Reshaping a nanobody against NADPH-dependent 7-cyano-7-deazaguanine reductase

The target, a bacterial NADPH-dependent 7-cyano-7-deazaguanine reductase: MIYQQRPQDPAEKKAKKTAGKPCLPQEIDTTILETIDYEYPKRKINVESTTDEFTCICPYSGLPDFANLTIRYIPRKKLIELKSLKYYLYAFRNVKVYNEHAVNKILEDLNKVLNPHELTVTGEFTSRGGIKNKVTAAYKVPK

The starting nanobody: QVQLQESGGGLVQPGGSLRLSCAASGTTSPLKNMGWYRQAPGKERELVASIFRSGFAIYAESVEGRFTISRDNVKNTLYLQMNSLKPEDTAMYYCRDEQSGSWGQGTQVTVSS

In silico complex, binder last:
């Protein structure tokens, strides 16, 4: 993909308006997340959505943390609408939260909205002081 | 190793504009995400803006609407257009490769009446 210099992106402005400016994890508005009906409920599929644009704020340093996020789930009745997922994740940009807590918050919110058979959220955070933090949280519904 | 070199700082009156540049070298591919940070005397270094390779950006609230971060992935160069400058913007400005945590040497911006 060819990248070029950008002025302020109109889609970025809409994301900011929709996401608001939460500073704490509990301020995240989960109603941002939208779903689509999954039309094949008897067929189990793996859906994997990834982004390398996740950011939140380190509570200790006050500086941003950056991560690659991977969201994998087996839908039951609902699929996540990807534009709303982008806006929901963008809402974390000013949220003071540890890496482990950010991944857990995303898992909980997505699980409530999707009610999937399985859900895994993995965050690969950039190094801090030479330590690279990879966090995986998973939810599986008991049979 | 990524090497970062900032330029474009200077002395400017309130309400003025400056454009900072940061040239990245020591790599053959565009960096993933890059950012501008600033540090005033006696204060901790703070985020000004960060931009991903795609052009998606985040801004500190204090500069939003006045500053624009951008990048040229062909030249591997990061920019900060600073408009409507205020005395509170006076600081040393640093370029950072957000992936590796590497810093540039900094360029001074002074806004004085």
């Amino acid at each position: 993909m060819i990248y070029q210099q950008r002025p302020q992106d109109p889609a970025e402005k809409k994301a900011k308006k929709t996401a608001g400016k939460p500073c704490l994890p509990q301020e995240i508005d989960t109603t941002i997340l939208e779903t689509i009906d999954y039309e094949y409920p008897k067929r189990k599929i793996n859906v994997e959505s990834t982004t390398d644009e996740f950011t939140c704020i380190c509570p200790y340093s006050g500086l941003p943390d950056f991560a690659n996020l991977t969201i994998r789930y087996i839908p039951r009745k609902k699929l996540i609408e990807l534009k709303s997922l982008k806006y929901y994740l963008y809402a974390f940009r000013n949220v003071k939260v540890y890496n482990e807590h950010a991944v857990n918050k995303i898992l909980e919110d997505l699980n409530k909205v999707l009610n999937p058979h399985e859900l895994t959220v993995t965050g690969e955070f950039t190094s801090r002081g030479g330590i690279k933090n990879k966090v995986t949280a998973a939810y599986k519904v008991p049979k | 190793q990524v090497q970062l070199q900032e330029s474009g700082g200077g002395l400017v009156q309130p309400g003025g504009s400056l454009r900072l540049s940061c040239a990245a070298s020591g790599t053959t591919s565009p960096l993933k995400n890059m950012g501008w940070y600033r540090q005033a005397p006696g204060k901790e270094r703070e985020l000004v803006a960060s931009i991903f390779r795609s052009g998606f950006a985040i801004y500190a609230e204090s500069v939003e609407g006045r500053f624009t971060i951008s990048r040229d992935n062909v030249k591997n160069t990061l920019y900060l257009q600073m408009n409507s400058l205020k005395p509170e913007d006076t600081a040393m400005y640093y370029c950072r490769d957000e992936q590796s945590g590497s810093w540039g040497q900094g360029t001074q911006v002074t806004v004085s009446s």

Residues are numbered sequentially along each chain, without an antibody scheme. All structures here, and all verdicts on whether a swap helps or harms binding, come from computation rather than measurement.

At the starting site, the binder's framework residues Tyr37 and Leu47 cover target Pro64, while its Asn33 (CDR1), Phe52 (CDR2) and Glu98 (CDR3) gather around target Phe66. Also in CDR2, Ser54 hydrogen-bonds to target Glu53, Phe56 rests on target Glu12 and Tyr90, and Ile58 meets target Thr55 and Arg93. Every swap is in the binder, and each mutant is made from the running best, initially the starting nanobody.

1. Does Phe52→Gln + Ile58→Thr at least match the running best? No, it is predicted to fall far short. Phe52 lay against target Glu53 and Phe66, and Ile58 against target Thr55 and Arg93. The mutant has no reliable docked position, perhaps because both swaps trade nonpolar surface for polar groups.

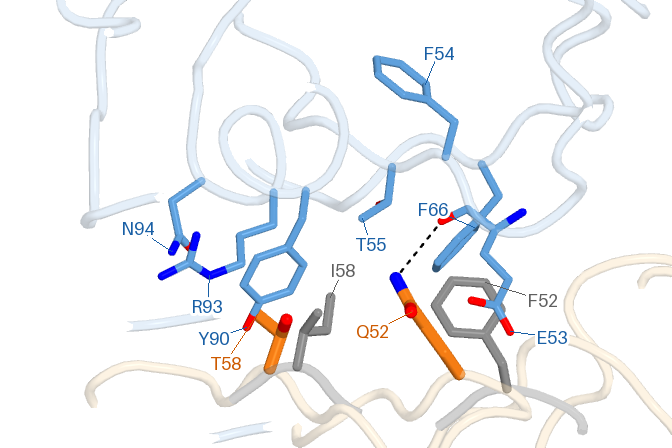
Phe52→Gln + Ile58→Thr near target Glu53, Thr55, Phe66 and Arg93, with old side chains gray, new ones orange and target residues blue. Here and below, any dashes link polar atoms that lie close in one sampled model; the discussion ignores those that don't recur across predictions.

2. With Arg53→Gly + Glu98→Asp, would binding suffer? Yes, severely, by prediction. Binder Arg53 only grazed target Tyr3, whereas Glu98 leaned on target Phe66. Aspartate keeps the charge but shortens the reach, which may matter, although no dependable complex emerges to show it.

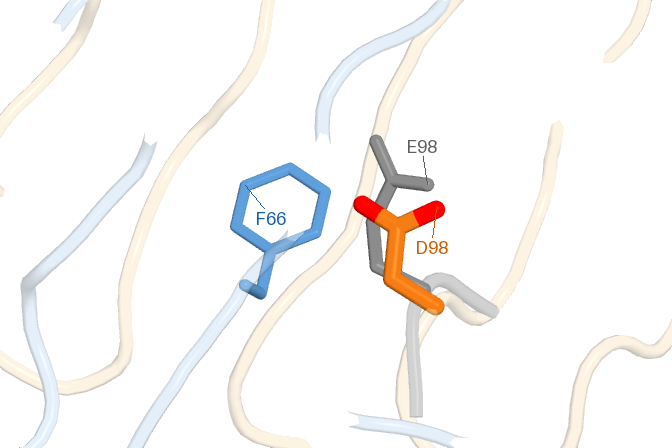
Glu98→Asp beside target Phe66, laid onto the earlier pose.

3. Where does Gly55→Tyr + Glu98→Tyr stand against the running best? Far behind in predicted binding. Binder Gly55 had no lasting contact, and Glu98 touched target Phe66. Bulky rings might strain CDR2 or crowd the interface, but the placement is too uncertain to tell.

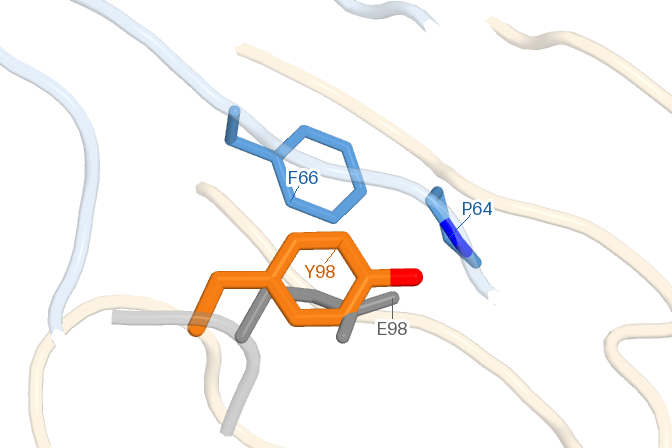
Glu98→Tyr near target Pro64 and Phe66, laid onto the earlier pose.

4. Does Ile58→Val + Gln99→Met clear the bar set by the running best? No, it is computed to miss badly. Valine trims a carbon from the side chain that met target Thr55 and Arg93, while Gln99, in CDR3, merely brushed target Thr126. The model finds no convincing fit, and these modest contacts do not explain so large a loss.

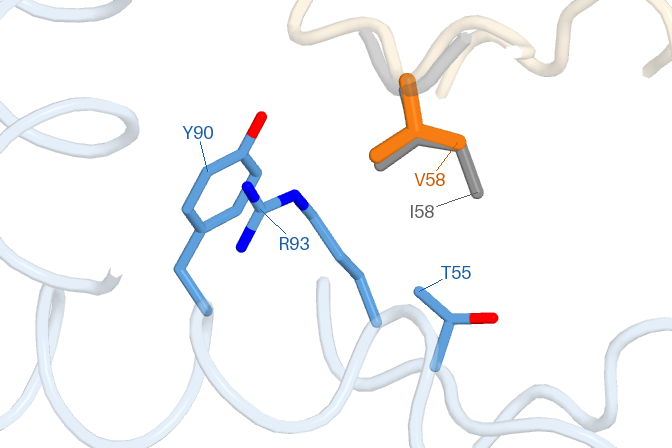
Ile58→Val near target Thr55, Tyr90 and Arg93.

5. Would Ser50→His + Arg53→Gly + Phe56→Leu harm binding? No, predicted binding improves, and this mutant becomes the running best. In CDR2, His50 lies against target Phe66, which serine hardly reached, and Gly53 just skims target Asp52. Leu56 meets target Tyr3 and Glu53, where phenylalanine met Glu12 and Tyr90.

The binder shifts toward the target's N-terminus. Its Leu47 and Ile58 gain target Met1, and its Ala57 forms a backbone-to-backbone hydrogen bond with target Gln4, while its Lys32 releases target Asp52 and Asn68. This strand-like pairing plausibly helps, though no single swap can take the credit.

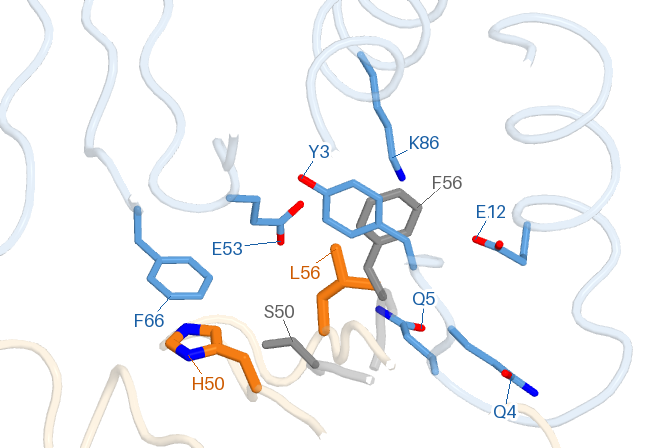
Ser50→His + Phe56→Leu near target Tyr3, Glu12, Glu53 and Phe66.

6. How does Leu56→Ser + Ala57→Leu + Tyr59→Thr compare with the running best? It is predicted to trail. Ser56 hydrogen-bonds to target Glu53 but gives up Tyr3. Leu57 moves to target Gln5, and the backbone bonds from binder positions 57 and 59 to target Gln4 and Ile2 disappear. A new salt bridge from binder Glu64 to target Lys16 apparently cannot compensate.

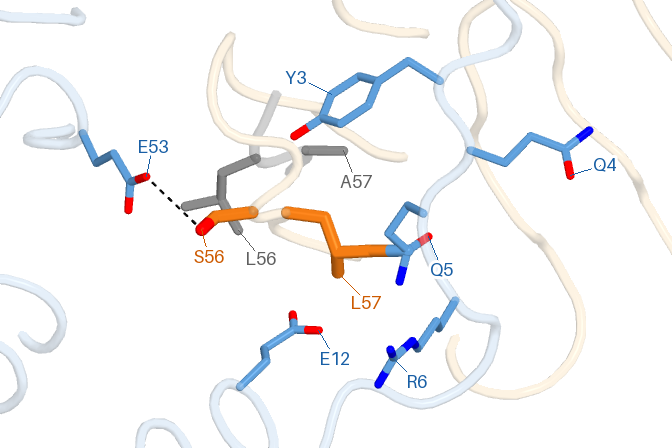
Leu56→Ser + Ala57→Leu near target Tyr3, Gln4, Gln5 and Glu53.

7. Is Phe52→Gly + Leu56→Asp at least as good as the running best? No, it is modelled as far weaker, with no trustworthy pose. Glycine removes a ring that touched target Tyr3, Glu53, Thr55 and Phe66. Aspartate replaces a leucine beside target Glu53, where like charges could repel.

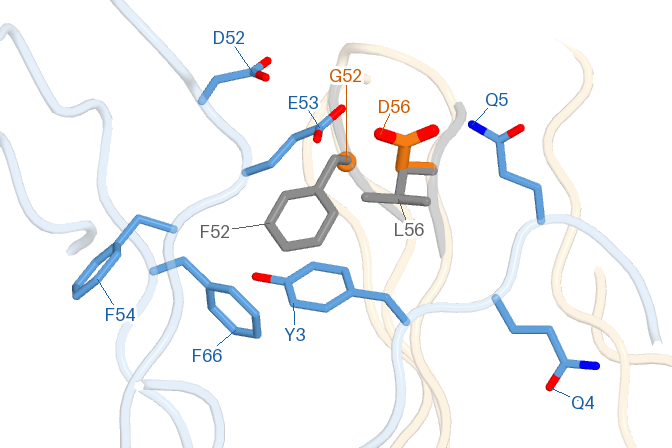
Phe52→Gly + Leu56→Asp near target Tyr3, Glu53 and Phe66, laid onto the earlier pose.

8. Would binding suffer from Phe52→Arg + Ser54→Asn? Yes, a steep drop is predicted. Arg52 hydrogen-bonds to target Thr55 and the backbone of Asp52 and Phe54, while Asn54 switches its bond from target Glu53 to Asp52. However, binder positions 52 and 56 lose target Tyr3, and binder Ala57 bonds to target Arg6 instead of Gln4. The new polar contacts seem a poor exchange for the N-terminal fit.

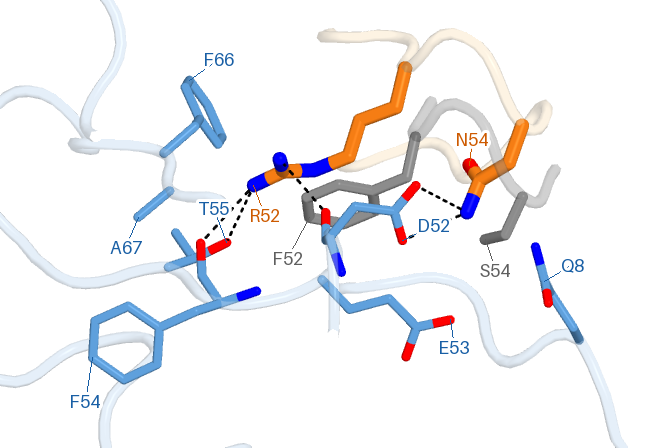
Phe52→Arg + Ser54→Asn near target Asp52, Glu53, Phe54 and Thr55.

9. Where does Leu56→Val + Ile58→Leu stand relative to the running best? Ahead in predicted binding, so both swaps are carried forward. Val56 keeps target Glu53 and trades Tyr3 for Gln5. Leu58 covers target Met1, Ile2 and Tyr3, just as isoleucine did. These aliphatic shapes may fit more snugly, but the contacts change too little to explain the gain.

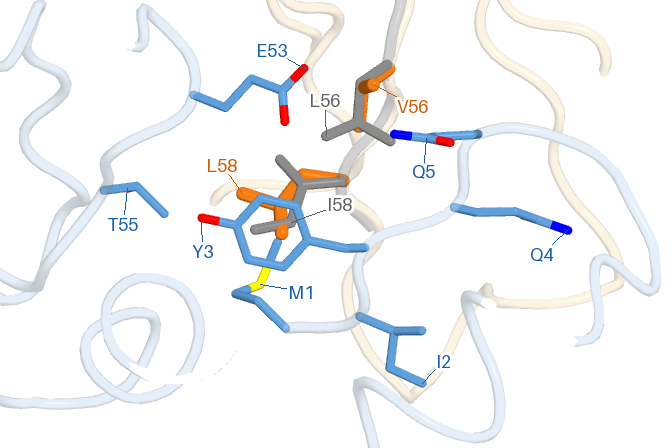
Leu56→Val + Ile58→Leu near target Met1, Ile2, Tyr3, Gln5 and Glu53.

10. Does His50→Asp + Tyr59→Arg measure up to the running best? No, its computed binding is far poorer, and it docks differently. Asp50 leaves target Phe66 for a salt bridge with Arg93. Tyr59 lay on target Gln4 and bonded to the Ile2 backbone, whereas Arg59 ends up near target Lys16, a probably unfavorable meeting of positive charges.

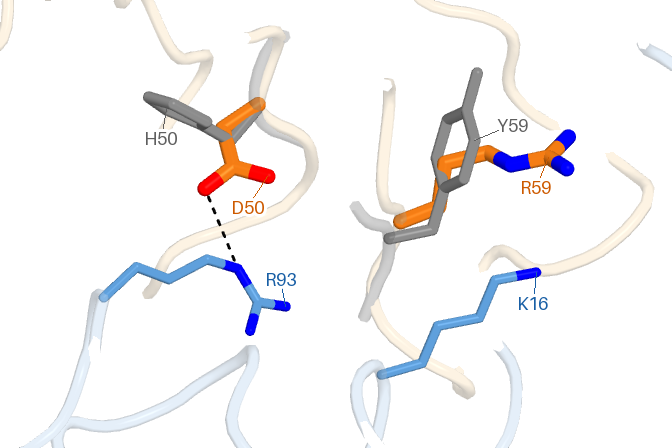
His50→Asp + Tyr59→Arg near target Lys16 and Arg93, with the old binder laid onto the new pose.

11. Would Asn33→Pro + Phe52→Ile + Ser100→Ile weaken binding? Yes, greatly, according to the model, which settles on no clear complex. Asn33 only skimmed target Asp52 and Thr126, and Ser100, in CDR3, only skimmed target Ser127. Isoleucine may be unable to copy Phe52's flat face against target Tyr3 and Phe66, and proline could also distort CDR1.

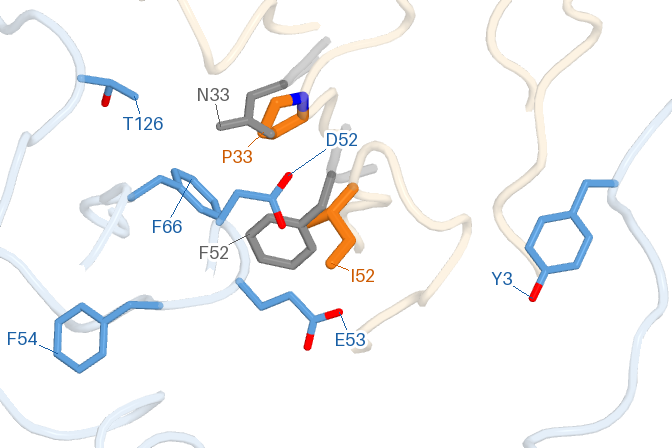
Asn33→Pro + Phe52→Ile near target Tyr3, Asp52, Phe66 and Thr126.

12. Where does Leu58→Phe + Glu98→Asp place against the running best? Behind it, by prediction. As the binder shifts, Phe58 leaves target Met1, Ile2 and Tyr3 for Lys16, Tyr90 and Arg93, suggesting that the ring is too bulky for leucine's place. Asp98 keeps target Phe66 and hydrogen-bonds to Thr126 through backbone, but binder Val56 loses target Glu53.

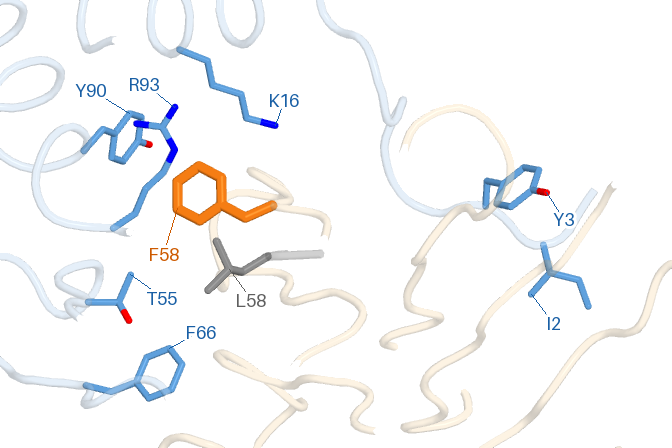
Leu58→Phe near target Ile2, Tyr3, Lys16, Tyr90 and Arg93.

13. Does His50→Tyr + Phe52→Tyr + Glu98→Met reach the standard of the running best? No, it is expected to bind far less well. All the new side chains still touch target Phe66. Tyr52 gains a hydrogen bond to target Thr55 but loses Tyr3, Met98 loses target Thr126, and binder Tyr37 lifts off target Pro64. Added bulk around Phe66 may disturb the neighboring fit.

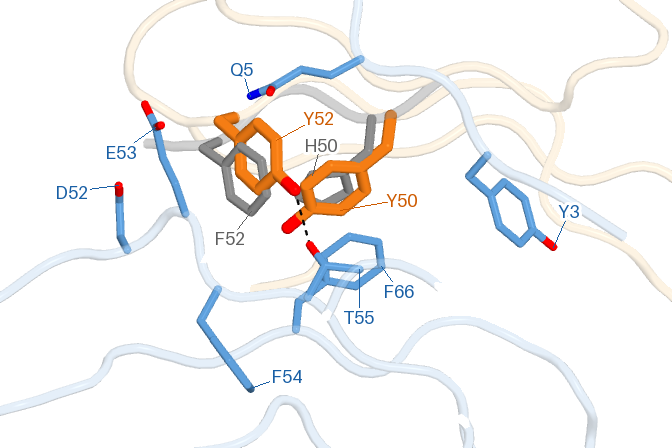
His50→Tyr + Phe52→Tyr near target Tyr3, Thr55 and Phe66.

14. Would Leu58→Asp + Gly101→Ser cost binding? Yes, the predicted loss is large. Asp58 abandons target Met1, Ile2 and Tyr3 for a salt bridge with Arg93, presumably because a charge suits that largely nonpolar patch poorly. In CDR3, Ser101 bonds to the backbone of target Ser127, which glycine only grazed. In the shifted pose, binder Val56 loses target Glu53 and binder Glu98 loses target Thr126.

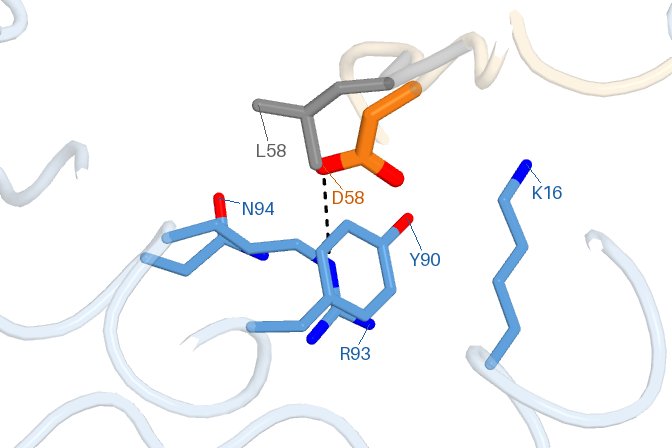
Leu58→Asp near target Lys16, Tyr90 and Arg93, with the old binder laid onto the new pose.

15. How does Asn33→Leu + Val56→Phe + Leu58→Phe rank against the running best? Far behind in modelled binding, and in a different pose. Leu33 reaches target Phe66, but Phe56 leaves target Gln5 and Glu53 for Tyr87 and Tyr90. Phe58 again exchanges the target's N-terminus for Lys16, Tyr90 and Arg93. The rings find partners, seemingly in a poorer arrangement.

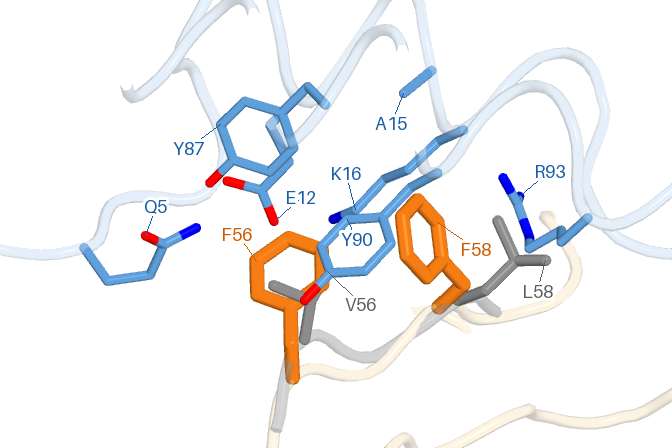
Val56→Phe + Leu58→Phe near target Lys16, Tyr87, Tyr90 and Arg93, with the old binder laid onto the new pose.

16. Can Phe52→Thr + Ser54→Ala equal the running best? No, it is predicted to fall well short, without a credible binding position. Threonine is probably too small to span target Tyr3, Glu53 and Phe66 as Phe52 did, and alanine lacks the hydroxyl that bonded to target Glu53.

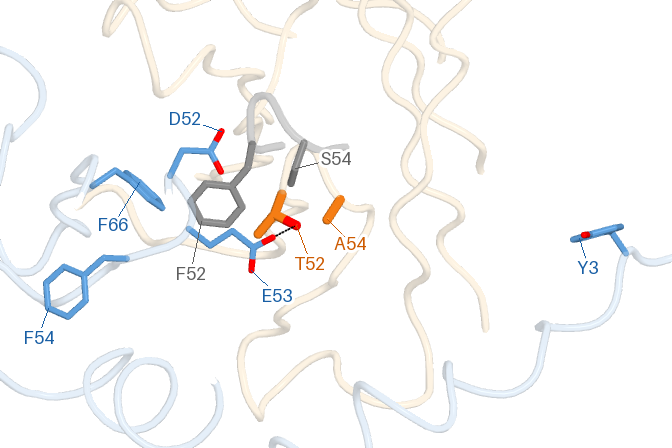
Phe52→Thr + Ser54→Ala near target Tyr3, Glu53 and Phe66.

17. With Val56→Tyr + Tyr59→Leu, would binding suffer? Yes, it is computed to weaken. Tyr56 keeps target Glu53 but reaches Arg6 and Glu12 instead of Gln5. Leu59 scarcely meets target Gln5, and tyrosine's contact with Gln4 and backbone bond to Ile2 are gone. A side chain can apparently influence backbone pairing by changing how the binder sits.

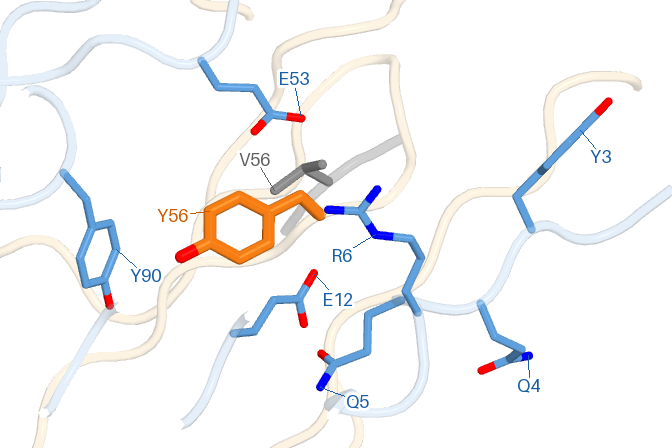
Val56→Tyr near target Gln5, Arg6, Glu12 and Glu53.

18. Where does Asn33→Leu + His50→Ser + Glu98→Leu stand beside the running best? Far behind, the prediction says. Each new side chain touches target Phe66, yet the binder shifts, position 98 loses target Thr126, and binder Tyr37 loses target Pro64. Surrounding Phe66 with more nonpolar groups does not appear to be enough.

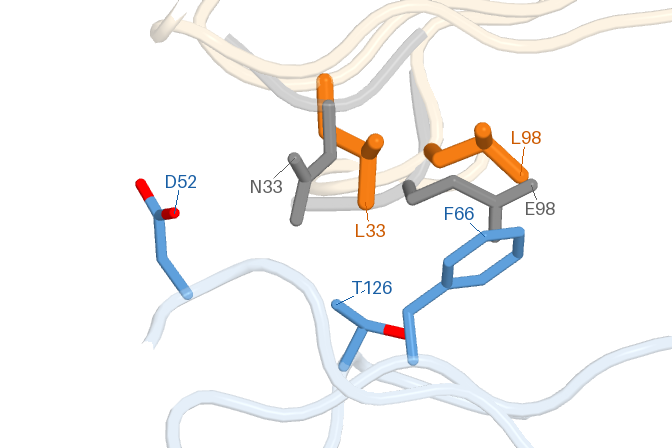
Asn33→Leu + Glu98→Leu near target Asp52, Phe66 and Thr126.

The best design overall is mutant 9, which differs from the start by Ser50→His + Arg53→Gly + Phe56→Val + Ile58→Leu. It has a confidently modelled interface and is predicted to bind far better than the starting nanobody.

Its sequence: QVQLQESGGGLVQPGGSLRLSCAASGTTSPLKNMGWYRQAPGKERELVAHIFGSGVALYAESVEGRFTISRDNVKNTLYLQMNSLKPEDTAMYYCRDEQSGSWGQGTQVTVSS

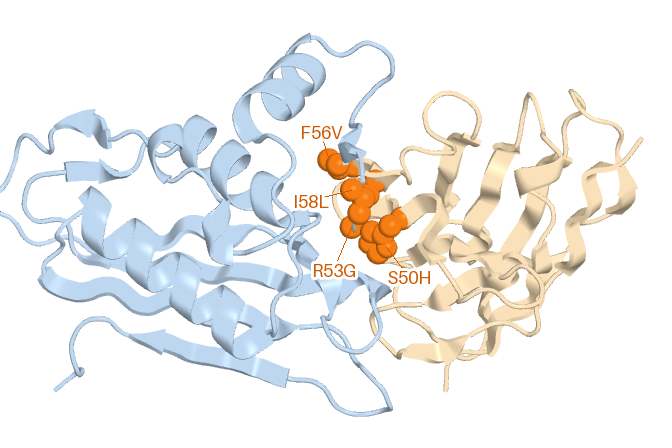
The whole final complex, with the target pale blue, the binder pale orange and the side chains that differ from the start as orange spheres.

What does this target want from a binder? Since swaps always came in groups, preferences at single positions are inferences. The predictions favor a CDR2 that lies along the target's N-terminal strand, with binder Ala57 and Tyr59 making backbone bonds to target Gln4 and Ile2. They favor modest aliphatic side chains alongside: valine at 56, and leucine at 58 over target Met1, Ile2 and Tyr3.

Around target Phe66, they favor histidine at binder position 50, phenylalanine at 52, and glutamate at 98, which also reaches target Thr126. Every mutant replacing Phe52 or Glu98 is predicted to bind worse. Binder Ser54 supplies a hydroxyl for target Glu53, Tyr37 and Leu47 provide nonpolar cover for target Pro64, and Glu61 pairs with target Lys21.

The predictions disfavor aromatic rings, aspartate or serine at 56, a ring or negative charge at 58, and replacing Tyr59. Above all, they disfavor gaining a salt bridge or hydrogen bond at the cost of the fit against the target's N-terminus and Pro64.